An aspartate, set in a loop beside a valine and a phenylalanine, puts a negative charge into a largely hydrophobic site on the target, a HIT domain-containing protein.

Target sequence: MGEATLFERIVEGSLPSHPVARGQGWYAFLDVFPRRPGHTLVVPERGVPRLADLGPEERRLLMDGVAEAQRRLSAVFDTEDFLVLIHDGAGAGQEVPHVHVHVLPRTPGDGGHALPFLWPDSQGGRADDEELAAWSQDLVKA

Starting design, a 65-residue minibinder: SFIALLSPSERRALIDAIERFVEKADGNLSKEEIEAVAEILSELAEYRERAYYYYLWFKINYVDQ

This is the structural model for those sequences.
Amino acid sequence: MGEATLFERIVEGSLPSHPVARGQGWYAFLDVFPRRPGHTLVVPERGVPRLADLGPEERRLLMDGVAEAQRRLSAVFDTEDFLVLIHDGAGAGQEVPHVHVHVLPRTPGDGGHALPFLWPDSQGGRADDEELAAWSQDLVKA
Amino acid sequence: SFIALLSPSERRALIDAIERFVEKADGNLSKEEIEAVAEILSELAEYRERAYYYYLWFKINYVDQ
Repeated sequence: MGEATLFERIVEGSLPSHPVARGQGWYAFLDVFPRRPGHTLVVPERGVPRLADLGPEERRLLMDGVAEAQRRLSAVFDTEDFLVLIHDGAGAGQEVPHVHVHVLPRTPGDGGHALPFLWPDSQGGRADDEELAAWSQDLVKA
Repeated sequence: SFIALLSPSERRALIDAIERFVEKADGNLSKEEIEAVAEILSELAEYRERAYYYYLWFKINYVDQ
């Protein structure tokens, strides 16, 4: 594949895409397998696989791109509600090793599900307070 | 086609194998190999976004040359 990621090639224009918007440090284009009409990907210009591998300014600019995509999607698809998510890493479902933020317009009755459905076998419910406290203590010190 | 009969994980494994094959060939693919890869990728492109863009890249760099 050479040195550039597939999404870097899309950003630079050597692969075709369906643009939504472009700004400083970011590009937004339509997902070709949309889960909803208007399903958009927002990517940083630099192809790194992990959100944490972006610098602070790159992360800020990426989120500016997400907000602009939402504004444009609201204007066309007449909704103010979105599911915004990142598959951060191959183990979380990332297939192209380049950060991409999914922006999915949501409307009542659209068949989409909230976070609990992602793990349908999880029992859910209120967590044990002692377990949460122990994890919190470890995480604060990390 | 046989691609339609594969599981999602089997399709991913096939994409991985094709990418490795093309990378190892380093531009030294025969016409027959290019045609075979393009055919497989064109079908995989109907199932996965990664395969769709890799197929477009492969077409630009090998088929349309």

Every structure and outcome here is a computed view of the interface, and none is a laboratory measurement.

The starting design, initially the current lead, meets the target mainly through helix 3. Its Y53 rests on target L6, F7, I10 and V32, while Y52, Y54, L56 and W57 cover the surrounding surface. Binder E49 lies near target D31, and R48, in the preceding loop, forms a salt bridge with target E95.

## Design 1

Replacing L with V at position 56 gives a poorer predicted binder. Leucine contacts target P16, and valine touches L15 as well, so the contacts do not explain the decline. Valine's lower helix propensity may matter.

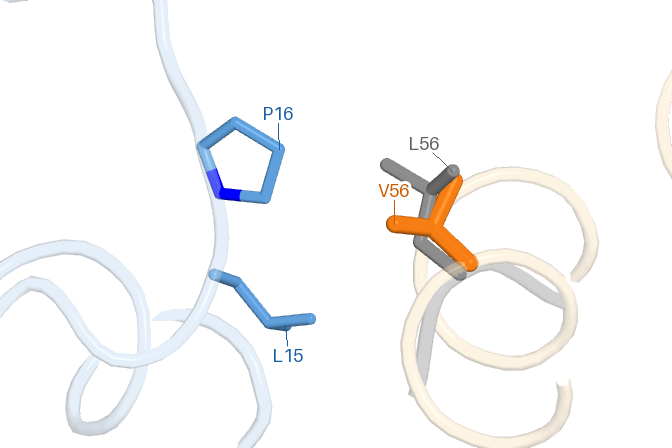
L to V at position 56 near target L15 and P16, with the old side chain gray, the new one orange and target residues blue. In every panel, a dashed line is a polar contact in that particular model; a bond that most other predictions lack is treated as absent in the text.

## Design 2

R to E at position 50, with L to V at 56, scores below the current lead. Binder E50 gains a backbone hydrogen bond to target E95 but leaves V96, and binder R48 loses its salt bridge. Another acid near E95 may be unfavorable, though V56 already costs something alone.

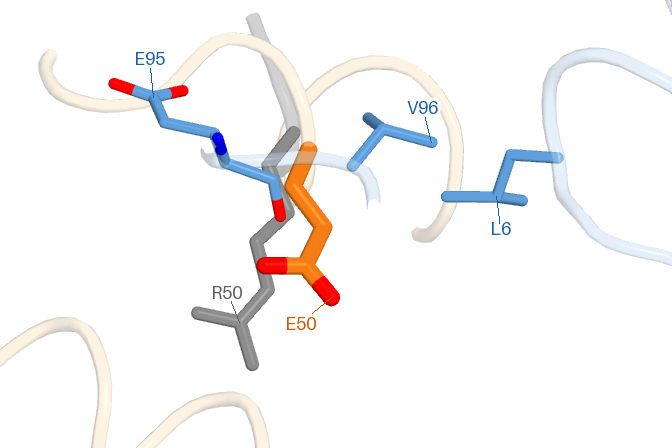
R to E at position 50 near target E95 and V96.

## Design 3

A to G at position 45, Y to W at 47, E to K at 49 and Y to E at 52 are predicted to destabilize the complex severely. The original residues lie along target V32 and F33, and the variant cannot be placed reliably. A charge facing hydrophobic V32 is one possible cause.

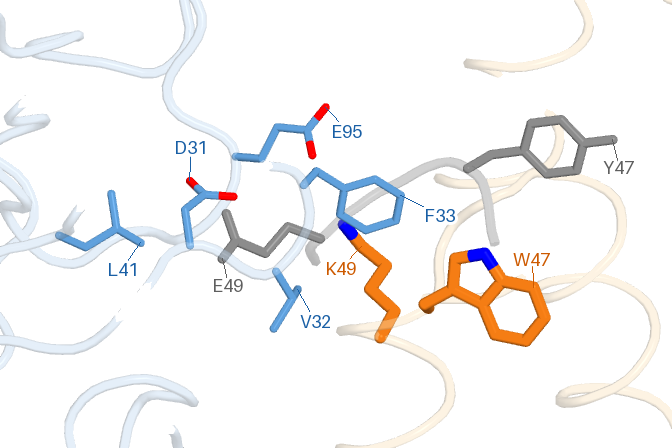
E to K at 49 and Y to W at 47, overlaid on the earlier pose near target D31, V32 and F33.

## Design 4

With A to G at position 45, R to E at 48, Y to L at 54 and L to I at 56, the design is predicted to bind worse. Position 48 now presents a like charge to target E95, and binder R50 loses contact there. Binder L54 keeps target L6 but misses M1. Both repulsion and reduced coverage could contribute.

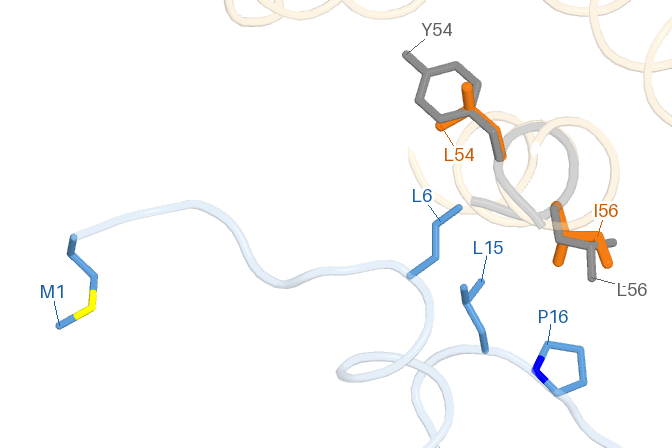
L to I at 56 and Y to L at 54 near target M1, L6, L15 and P16.

## Design 5

E to D at position 46, R to S at 48, Y to L at 52 and L to A at 56 make a far poorer predicted binder. Side chains that met target E95, V32 and P16 all shrink, and no dependable binding geometry emerges.

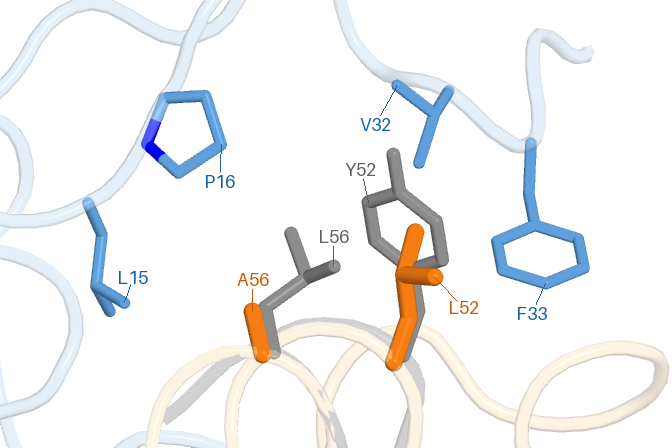
Y to L at 52 and L to A at 56 near target P16 and V32.

## Design 6

The pairing of E to P at position 49 and Y to M at 52 scores far below the current lead. Both original residues rest on target V32, and the binder's placement becomes uncertain without them. Proline constrains the start of helix 3, while methionine lacks a flat ring, and either could disturb the fit.

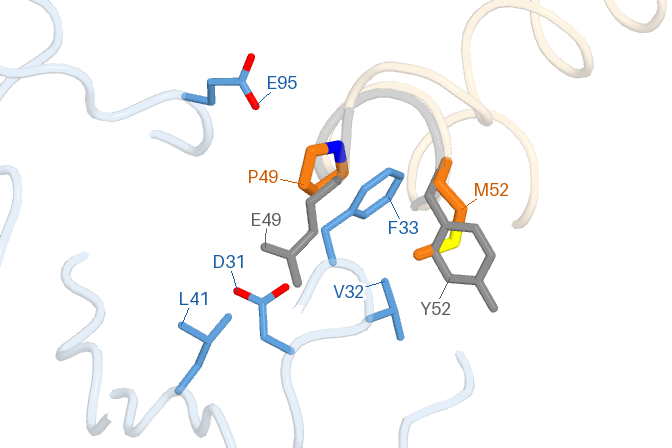
E to P at 49 and Y to M at 52 near target D31, V32 and F33.

## Design 7

A design carrying A to L at position 45, E to V at 46, R to N at 48 and E to Y at 49 is predicted to bind much worse. This stretch, linking helices 2 and 3, originally faces target V32, F33 and E95. Extra bulk may crowd it, but the modelled complex is too uncertain to tell.

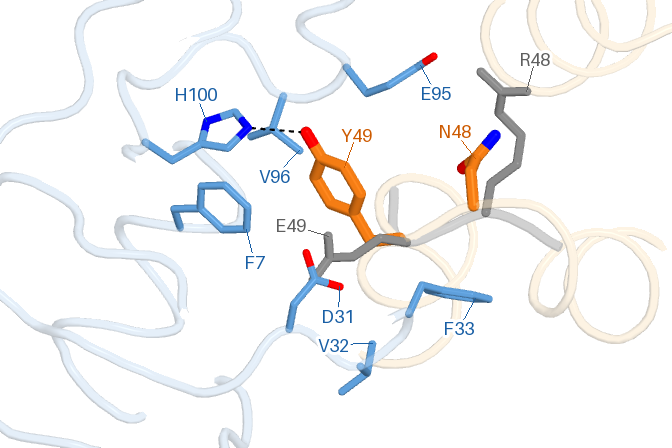
E to Y at 49 and R to N at 48 near target D31, F33 and E95.

## Design 8

Together, R to E at position 48, R to M at 50, Y to W at 52 and Y to Q at 54 are predicted to destabilize the complex greatly. Both arginines beside target E95 disappear, a larger ring faces V32, and a polar amide replaces the ring on M1 and L6. No reliable arrangement remains to distinguish these effects.

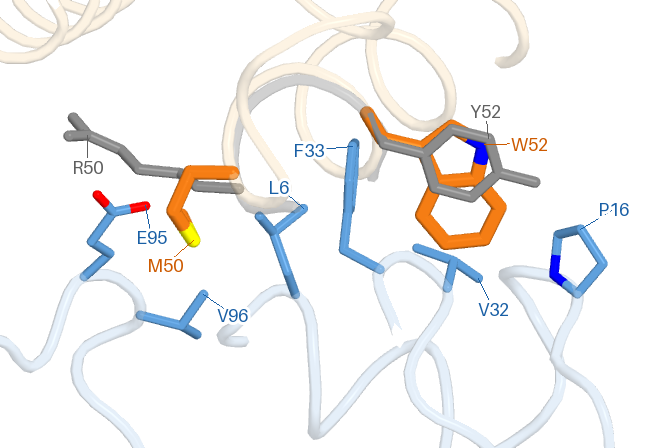
R to M at 50 and Y to W at 52, overlaid on the earlier pose near target V32, E95 and V96.

## Design 9

E to I at position 46 plus R to H at 50 yields a poorer predicted binder. Position 46 still grazes target F33, and histidine keeps arginine's contacts with target E95 and V96. The contacts offer no explanation, although losing positive charge near E95 might.

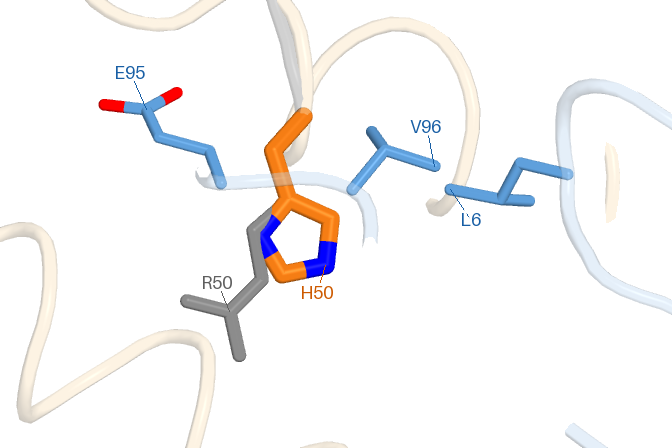
R to H at position 50 near target E95 and V96.

## Design 10

After E to A at position 49 and Y to V at 53, the design scores far below the current lead. It has no well-defined position on the target. Valine probably cannot span target L6, F7, I10 and V32 as tyrosine does, though the alanine may share responsibility.

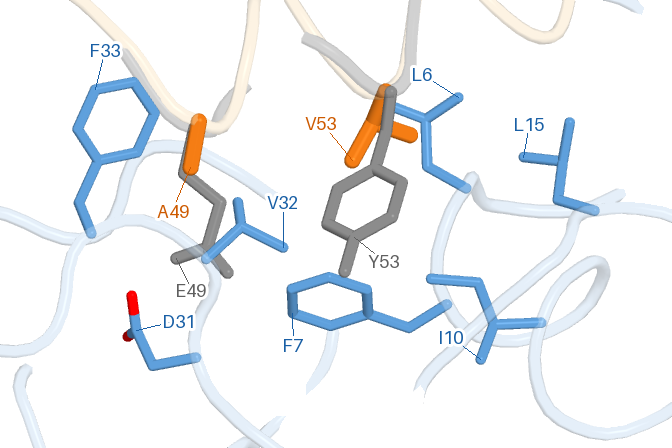
Y to V at 53 and E to A at 49, overlaid on the earlier pose near target L6, F7, I10 and V32.

## Design 11

Y to F at position 52 and W to M at 57 are predicted to destabilize the complex. Phenylalanine stays on target V32, while methionine keeps target R9 and L15 and trades M1 for L6. The cost could lie in losing tryptophan's broad surface or tyrosine's hydroxyl.

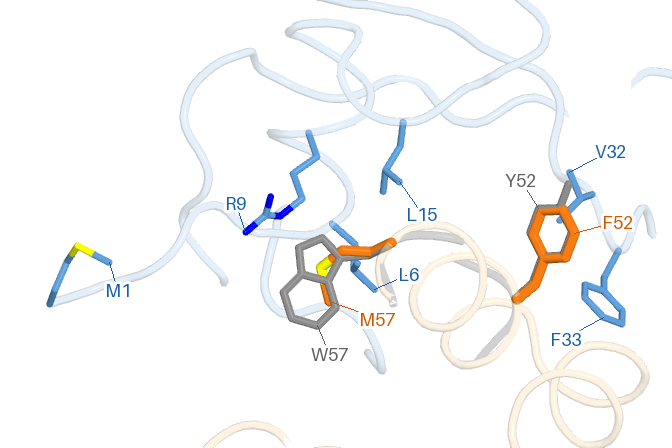
W to M at 57 and Y to F at 52 near target M1, R9, L15 and V32.

## Design 12

Y to L at position 52, alone, makes a much poorer predicted binder. Removing the ring from target V32 is enough to leave the binding mode unresolved, which suggests that shape matters beyond hydrophobicity. This replacement could also account for design 5.

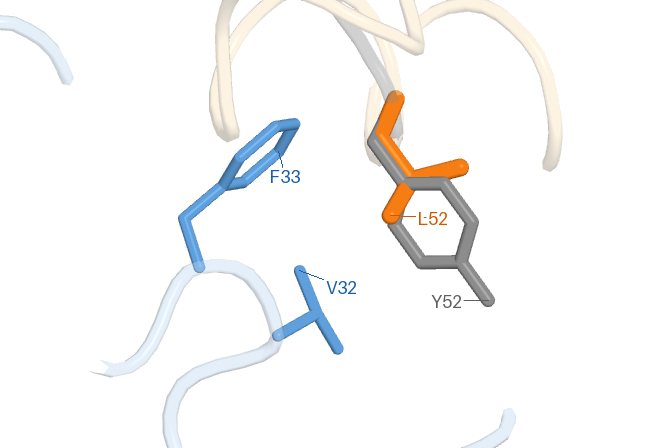
Y to L at position 52, overlaid on the earlier pose near target V32 and F33.

## Design 13

With R to F at position 48, the design is predicted to bind better and becomes the current lead. The loop gives up its salt bridge to target E95 for glancing contact with F33 and E95. That bridge appears dispensable, but the contacts leave the gain unexplained.

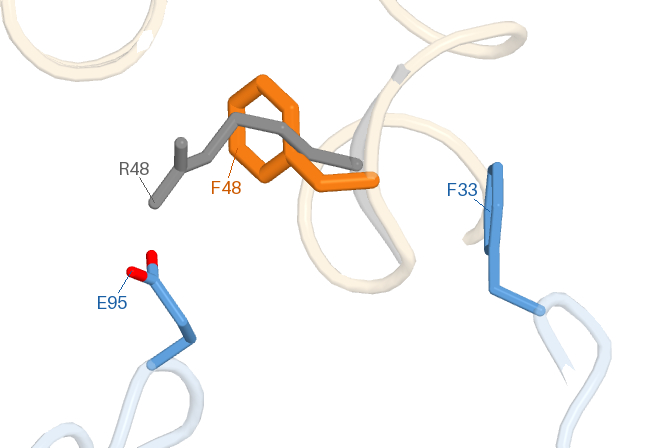
R to F at position 48 near target F33 and E95.

## Design 14

R to S at position 12, combined with E to Y at 49, scores far below the current lead. Helix 1 loses its own salt bridge to target E95. Binder Y49 leaves target D31 and V32, reaches F7, E95 and V96, and hydrogen bonds to H100. These new contacts apparently do not repay what is lost.

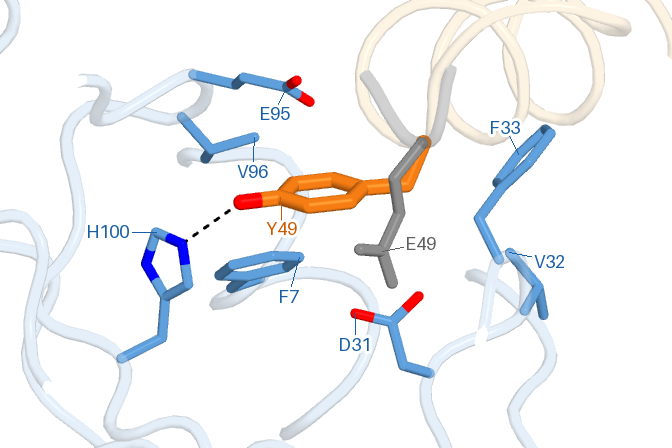
E to Y at position 49 near target F7, V32, V96 and H100.

## Design 15

E to D at position 23 and F to G at 48 are predicted to stabilize the complex, and both are carried forward. In helix 1, D23 turns a marginal contact with target M1 into a hydrogen bond to its backbone. Binder E49 gains one to the backbone of target V32, while binder R12 loses its bridge to E95. Glycine may let the loop settle differently, but neither replacement is tested alone.

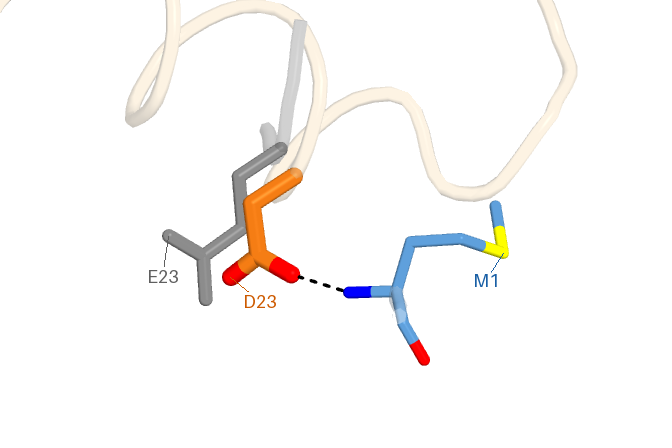
E to D at position 23 near target M1.

## Design 16

With Y to F at position 47 and Y to R at 52, the design is predicted to bind far worse. No convincing complex forms in the prediction. Binder Y47 only brushes target F33, so exchanging the ring on target V32 for a flexible, charged chain is the likelier cause.

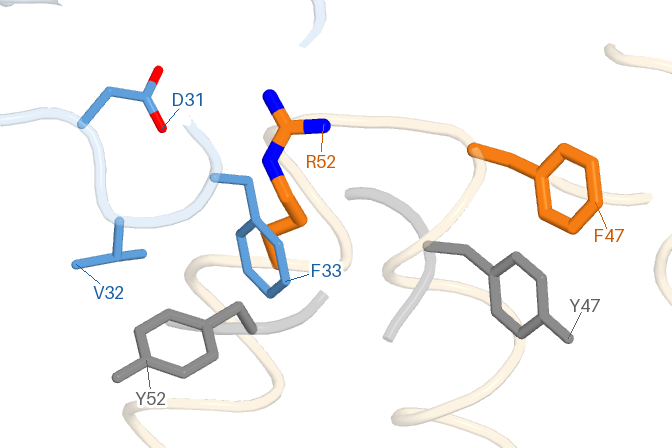
Y to R at 52 and Y to F at 47 near target D31, V32 and F33.

## Design 17

L to S at position 5, R to E at 20, E to N at 49 and N to D at 61 give a better predicted binder, now the current lead. Neutral N49 hydrogen bonds to target D31, where glutamate presented a like charge, and keeps the bond to the V32 backbone. This is the most plausible source of the gain, since the other positions make no lasting target contact, though they could act indirectly.

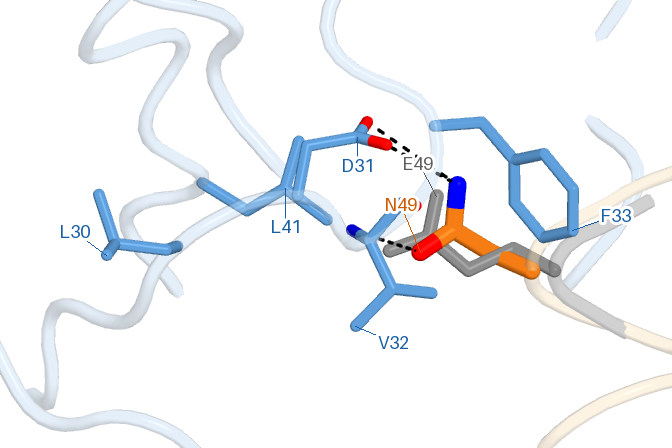
E to N at position 49 near target D31 and V32.

## Design 18

N to Y at position 49 scores below the current lead. Tyrosine again reaches target F7, V96 and H100, giving up the hydrogen bonds to D31 and V32. Binder D23 also loses its bond to target M1. A compact amide seems to suit this spot better than a large ring.

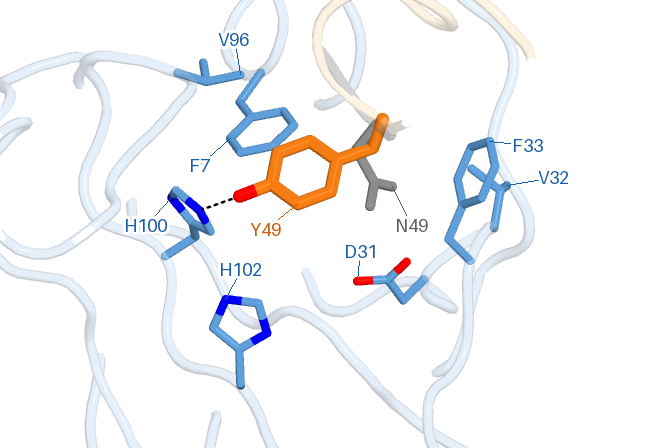
N to Y at position 49 near target F7, D31, V32, V96 and H100.

## What the target favors

Design 17 is the best overall and is predicted to bind far better than the start, with a confidently modelled interface. It carries S5, E20, D23, G48, N49 and D61.

Final sequence: SFIASLSPSERRALIDAIEEFVDKADGNLSKEEIEAVAEILSELAEYGNRAYYYYLWFKIDYVDQ

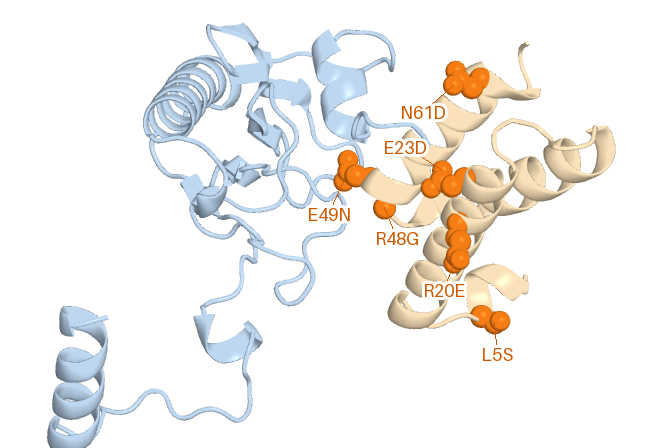
The final complex, with the target pale blue, the binder pale orange and side chains that differ from the start as orange spheres.

The predictions favor an aromatic face on binder helix 3. The clearest evidence supports tyrosine over leucine at 52, against target V32, and leucine over valine at 56, against target P16. Combined replacements also suggest keeping Y53 on target L6, F7, I10, F29 and V32, Y54 on M1 and L6, W57 on M1, R9 and L15, and R50 on E95 and V96.

Around that face, they favor a small, neutral hydrogen-bonding side chain at 49 for target D31 and the V32 backbone. Aspartate at 23, reaching the target M1 backbone, is favored together with glycine at 48, and salt bridges to target E95 appear optional. The predictions argue against acids close to target D31 or E95, tyrosine at binder position 49, and trimming the rings that cover the hydrophobic patch.